Substitutions in a minibinder against a DUF7681 family protein

The target is a DUF7681 family protein from Mycobacteroides chelonae.

Target sequence: MFDIERAFSFHQLSDEGERISEELKDKFKELAYEVVRAVPNNRERSLALTNLEQSWQWADSGFRSFSDTVVLP

Starting binder sequence: SRSSLARAILDFISDVAEILLKYDAMLDALEDILDAVAKIASILFPDDPEFLDEIMSLIRRVKAQIKEKKAARAS

In silico complex, binder last:
């Protein structure tokens, strides 16, 4: 029986890559939360968060979708 | 507070470097992250040259480590 989930989960062969991606994501989220906490909701905050999100997406290119981003009030 | 954010930025650089310097394949990504953080710092702290100097000094140190690791890999 062909296992679609297994066939399209080949990055499981690089478990370390997944672990790195998760650790890295946690660091980006921690910084994003500190920015939201410390900076009023202004243009500078939006630019900083956009730059942070973009750098995360490039660093995790290839297999990660950025489904949860920093919530901006 | 602004000082808490400044610490968070420095910690972010140190933490991410510690993770990614372990992996030759991630060295280019780390360099791109450092460039983004430099930009973020300049956006958020435009009038704090002491802090910006501190961040840029740390970034330069990490980039030097990247260069050393790339040179060792080539040998």
């Amino acid at each position: 029986m062909f296992d679609i989930e297994r066939a399209f989960s080949f990055h499981q062969l690089s478990d370390e890559g997944e672990r790195i991606s998760e650790e890295l994501k946690d660091k980006f989220k921690e910084l994003a939360y500190e920015v939201v906490r410390a900076v009023p909701n202004n243009r500078e905050r939006s630019l900083a968060l956009t730059n942070l999100e973009q750098s995360w997406q490039w660093a995790d290119s290839g297999f990660r979708s950025f489904s949860d981003t920093v919530v901006l009030p | 507070s602004r000082s808490s954010l400044a610490r968070a930025i420095l910690d972010f650089i140190s933490d991410v470097a510690e993770i990614l310097l372990k992996y030759d394949a991630m060295l280019d990504a780390l360099e791109d992250i450092l460039d983004a953080v430099a930009k973020i710092a300049s956006i958020l702290f435009p009038d704090d040259p002491e802090f910006l100097d501190e961040i840029m000094s740390l970034i330069r140190r990490v980039k030097a480590q990247i260069k050393e690791k790339k040179a060792a890999r080539a040998s």

All structures and effects on binding described here are computed, and none has been tested by experiment.

The first candidate, R2P+S4K+S42E+D47G in the binder, is predicted to be tolerated, ranking about level with the starting design. On helix 1, S4 hydrogen-bonds to target E34, whereas lysine only grazes it. The other three positions make no stable target contact before or after. The starting design remains the parent.

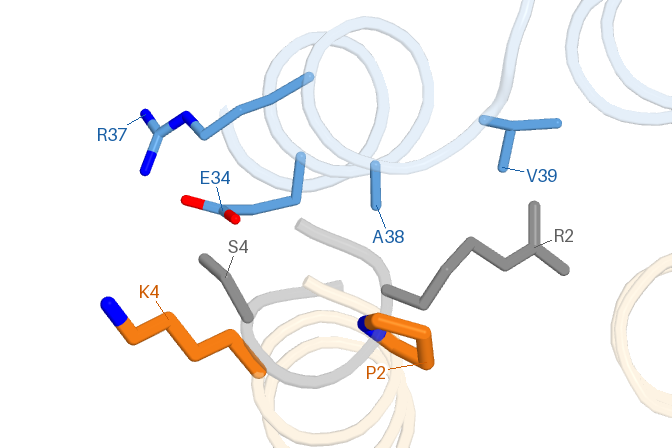
S4K and R2P near target E34, R37 and A38, with old side chains gray, new ones orange and target residues blue. In every panel, a dashed line is a polar contact in that particular model; some don't hold up in repeat predictions, and the text doesn't count them.

S1W+A8V+F12Y+A29Y ranks far lower and yields no reliable model of the complex. In the parent's helix 1, A8 rests on target E34, and F12 lies against target K27, F28 and L31. All four substitutions add bulk, and tyrosine brings a hydroxyl to a largely nonpolar patch, so crowding or poorly placed polarity may be responsible.

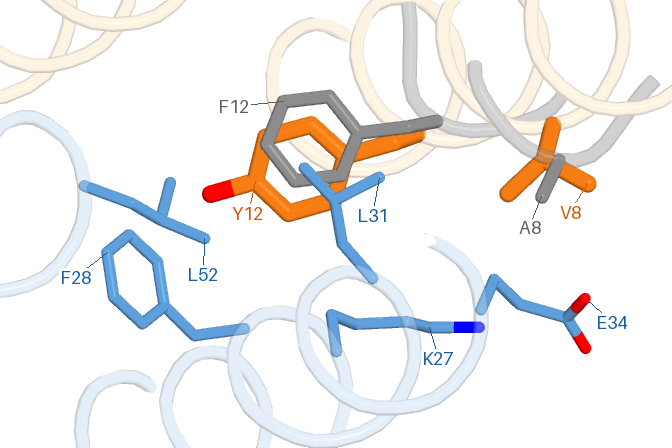
F12Y and A8V near target K27, F28, L31 and E34.

S4K+V16S+E18R+D32N ranks higher and becomes the parent. On helix 1, R18 forms a salt bridge with target E23 where glutamate had no stable contact, although it also approaches the like charge of target K27. On helix 2, N32 gains packing against target W58. K4 trades the serine's hydrogen bond for packing on target E34, near positive R37, while S16 gives up most of valine's contact with target L24 and K27. The new salt bridge and packing plausibly outweigh these costs, but no substitution is isolated.

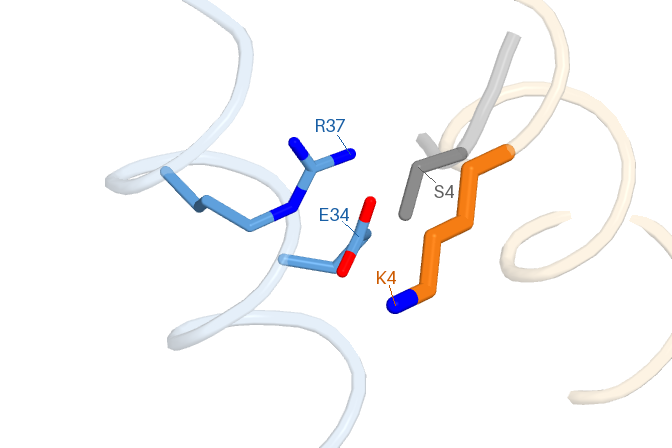
S4K beside target E34 and R37.

I19N+Y23K+A25L+I40W is predicted to be severely damaging, and the complex cannot be modeled with confidence. The parent's loop residue Y23 hydrogen-bonds to target E16 and covers I20, while I19 leans on target E23. On helix 2, A25 meets target F66, and I40 sits against target A48, N51 and L52. Losing the tyrosine ring or forcing larger groups into helix 2 could each spoil the fit.

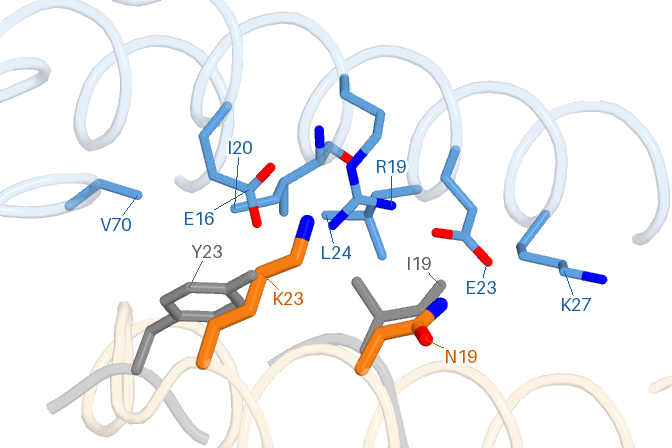
Y23K and I19N, overlaid on the parent's pose, near target E16, I20 and E23.

L5V+D15K+A25S+L44E also ranks far lower, with no dependable pose. In the parent, L5 packs against target E34, V35 and A38, and L44 against target V35, V39, E44 and A48. Glutamate at 44 would put a charge among nonpolar groups and beside another acid. Lysine at 15 would replace a salt bridge to target K27 with likely repulsion.

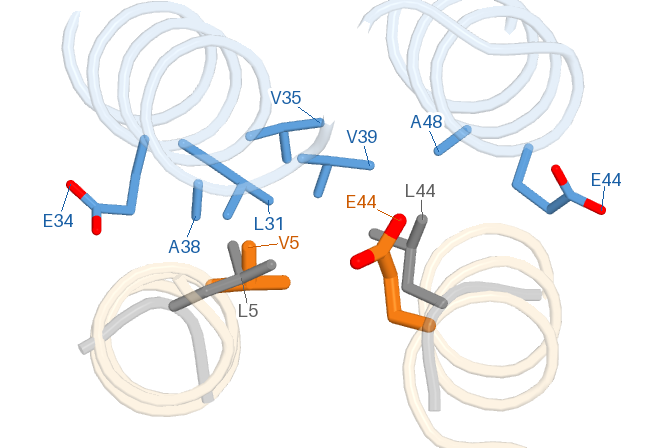
L5V and L44E, overlaid on the parent's pose, near target V35, A38, V39 and E44.

A25S+M26F+I43L+L44F, all on helix 2, ranks lower. F26 extends methionine's contact with target F63 to I20, G62 and F66, and F44 adds target R45 to leucine's partners. However, S25 nearly loses target F66, and L43 keeps target L47 but loses E44. The wider reach of the two rings does not yield a better design in this combination.

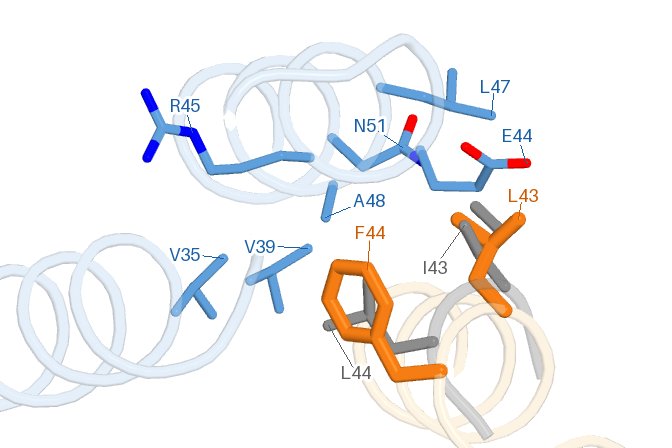
L44F and I43L near target V35, V39, E44, R45 and L47.

R2S+R7D+I19N+L52P is predicted to be highly damaging. N19 replaces packing on target E23 with a hydrogen bond, but R18 loses its salt bridge to that residue, and K4 and L44 lose contact with target E34 and E44, respectively. Binder positions 2, 7 and 52 have no stable target contact, though proline at 52 may disrupt helix 3 and affect the interface indirectly.

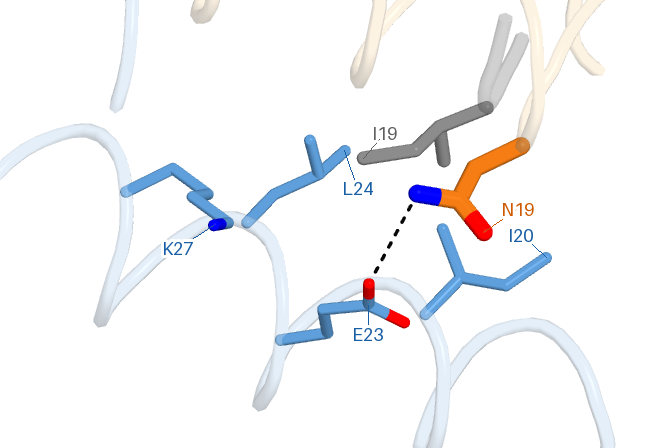
I19N near target I20, E23, L24 and K27.

K4A+F12H+N32H+I40L ranks well below the parent and has no trustworthy pose. The parent's F12 and I40 both touch target L52, one from each interface helix. Histidine is smaller and more polar than phenylalanine, and leucine branches differently from isoleucine, so this shared packing may suffer. The contacts of K4 with target E34 and N32 with target W58 are also at stake.

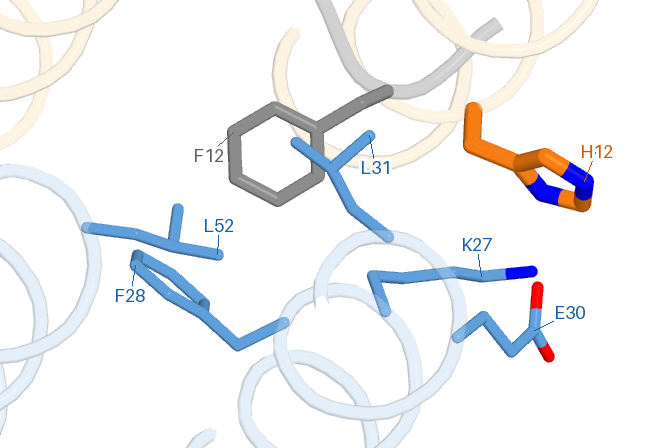
F12H, overlaid on the parent's pose, near target K27, F28, L31 and L52.

For L5F+I9T+D15E+I33Q, the prediction is again severe damage, with the binder's placement uncertain. In the parent, I9 brushes target L31 and I33 packs against target F28. Polar replacements would suit those hydrophobic partners poorly, and a ring at binder position 5 may be too large beside target V35 and A38.

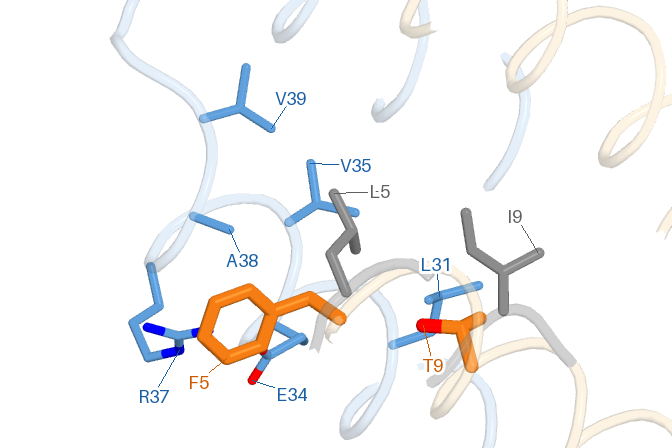
L5F and I9T, overlaid on the parent's pose, near target L31, E34, V35 and A38.

R18N+L20W+Y23N+I43T ranks much lower and gives no reliable complex. Asparagine cannot reproduce R18's salt bridge to target E23 or the ring of Y23 over target I20. Tryptophan may crowd the spot where binder L20 meets target L24, and threonine offers less nonpolar surface to target L47.

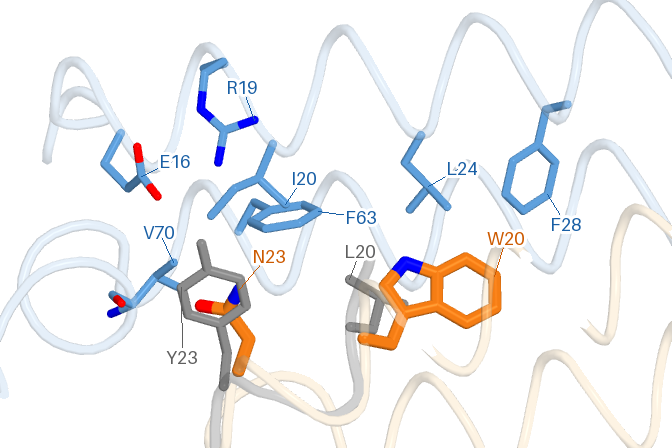
Y23N and L20W, overlaid on the parent's pose, near target E16, I20 and L24.

I9Y+F12W+M26F+I33F is predicted to be strongly damaging. Y9 packs more fully on target L31, and W12, F26 and F33 keep their predecessors' partners. Elsewhere, binder L20 loses target L24, and contact with target A48 passes from I40 to I43. Four larger side chains may shift the helices, although these modest contact changes do not explain so large a drop.

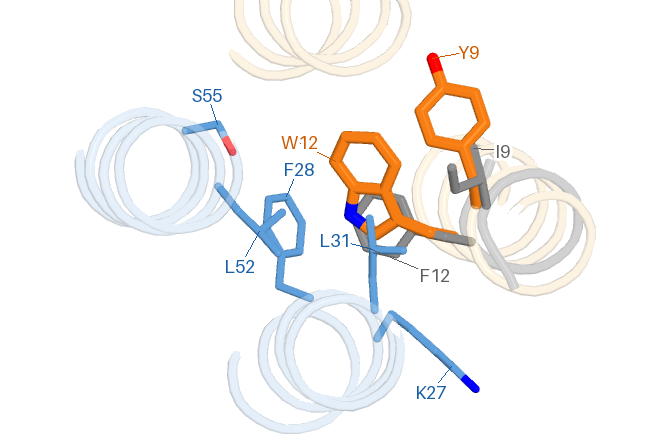
F12W and I9Y near target K27, F28, L31 and L52.

L5M+I19V+M26L+A36E falls far down the ranking, without a credible pose. Three substitutions keep nonpolar character but reshape the contacts with target V35, E23 and F63. The fourth puts a longer, charged side chain on helix 2 where A36 just reaches target N51 and S55, and there may be no room for it.

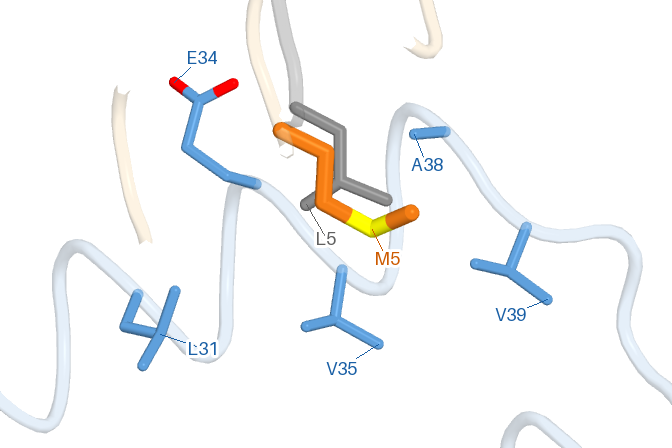
L5M, overlaid on the parent's pose, near target E34, V35 and A38.

F12M+D15E+M26F+A36V ranks lower. M12 loses phenylalanine's contact with target L52. E15 still packs on target K27 but loses the salt bridge and approaches negative target E23, suggesting that the shorter aspartate places its charge better. F26 adds target I20 and F66, and V36 packs on target N51 and S55, without rescuing the combination.

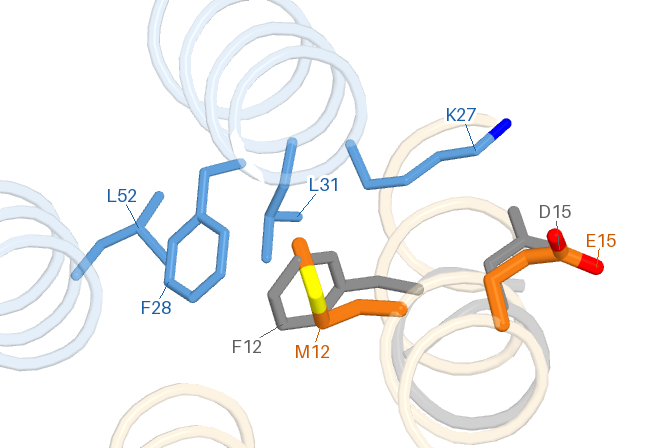
F12M and D15E near target K27, F28, L31 and L52.

I19N+Y23M+M26V+N32W is predicted to be very damaging. M23 packs on target E16 and I20 but lacks tyrosine's hydrogen bond, while V26 and W32 retain target F63 and W58, respectively. N19 again hydrogen-bonds to target E23, and R18 again loses its salt bridge. This repetition suggests that the two binder residues may compete for the same carboxylate.

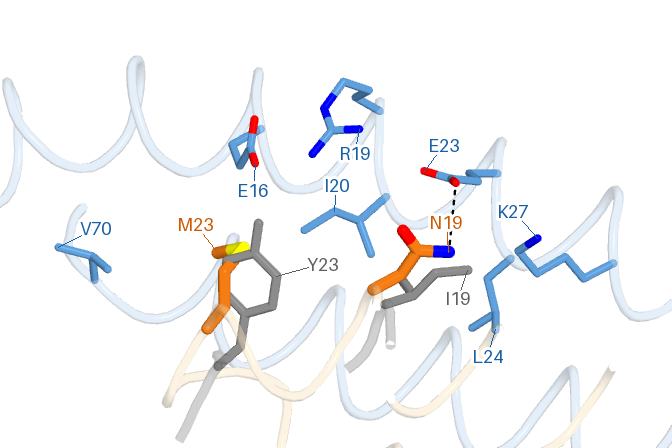
Y23M and I19N near target E16, I20 and E23.

A38S+I43Q+F45L+A64K ranks below the parent. Only position 43 has stable target contacts, and glutamine there exchanges packing on target E44 and L47 for a hydrogen bond to N51. Binder D15 also comes near negative target E30. The lost packing may matter more than the new bond, though the other substitutions could affect the binder's fold.

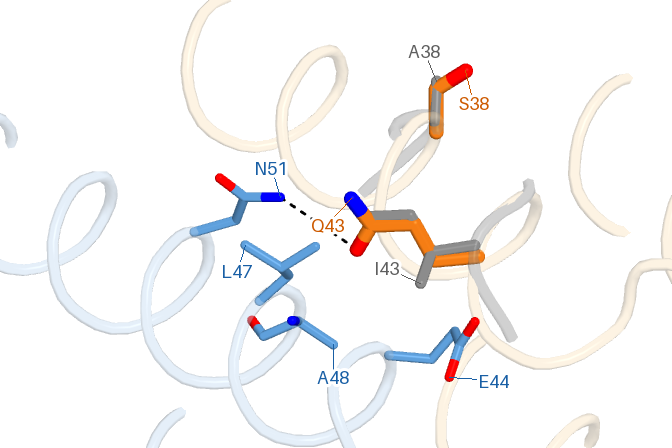
I43Q and A38S near target E44, L47, A48 and N51.

With A8V+F12Y+R18H+M26I, the design ranks far lower and its pose is unresolved. A8V and F12Y have now appeared together in two such candidates, which casts suspicion on added bulk against target E34 or a hydroxyl near target F28 and L31, without separating the two. Histidine would probably also forfeit R18's salt bridge, and isoleucine could alter the fit against target F63.

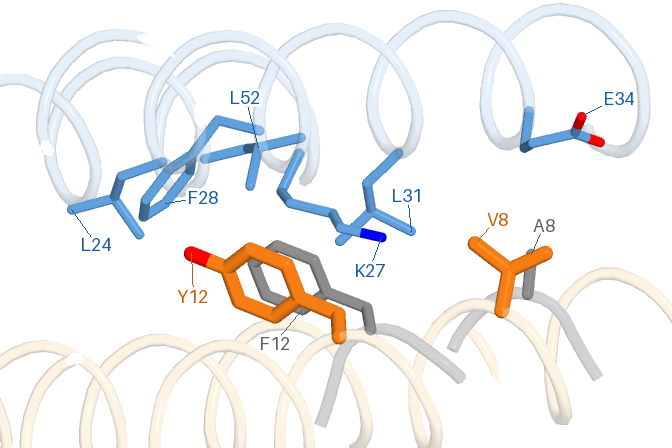
F12Y and A8V near target K27, F28, L31 and E34.

R2S+A29V+M56Q+R73A is predicted to be advantageous and replaces the parent. On helix 2, V29 keeps alanine's contact with target A59 while presenting slightly more nonpolar surface. Binder L5 gains a backbone hydrogen bond to target E34. The other three positions have no stable target contact, so a snugger fit at 29 is plausible, but indirect effects cannot be excluded.

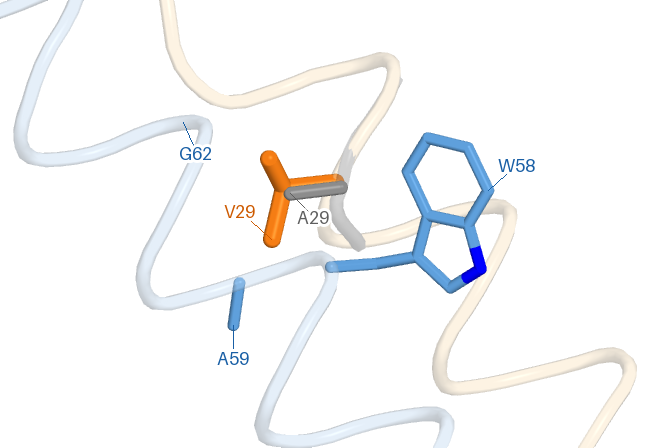
A29V near target W58, A59 and G62.

This candidate is the best overall and ranks higher than the starting design, with a confidently modeled interface. It carries R2S+S4K+V16S+E18R+A29V+D32N+M56Q+R73A.

Final binder sequence: SSSKLARAILDFISDSARILLKYDAMLDVLENILDAVAKIASILFPDDPEFLDEIQSLIRRVKAQIKEKKAAAAS

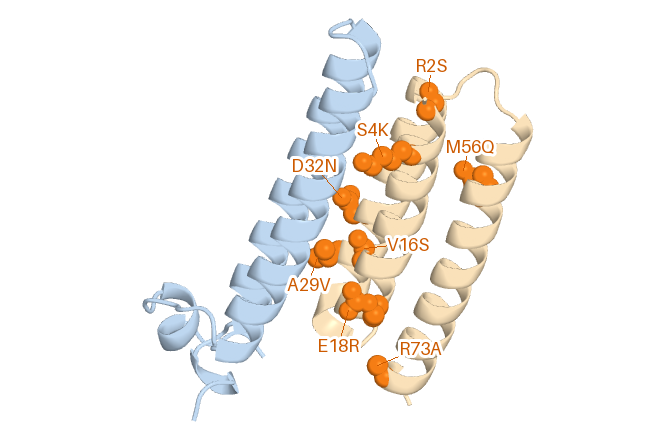
The final complex, with the target pale blue, the binder pale orange and side chains that differ from the start as orange spheres.

The predictions favor a binder that lays well-fitted nonpolar side chains from two helices against this target. On helix 1, these are L5 against target V35 and A38, a small A8 against E34, F12 against F28, L31 and L52, and I19 and L20 against L24. On helix 2, they are A25 and M26 against target F66 and F63, V29 against A59, I33 against F28, and I40, I43 and L44 across the patch formed by V35, V39, L47, A48 and L52. The favored polar partners are aspartate at 15 for target K27, arginine at 18 for target E23, and tyrosine at 23, which both hydrogen-bonds to target E16 and covers I20.

Because the substitutions come in groups, these preferences remain inferences. The models argue against adding several bulky residues at once, putting charged or polar groups on the hydrophobic patches, placing proline within a helix, and accepting a new hydrogen bond at the cost of existing packing or a salt bridge.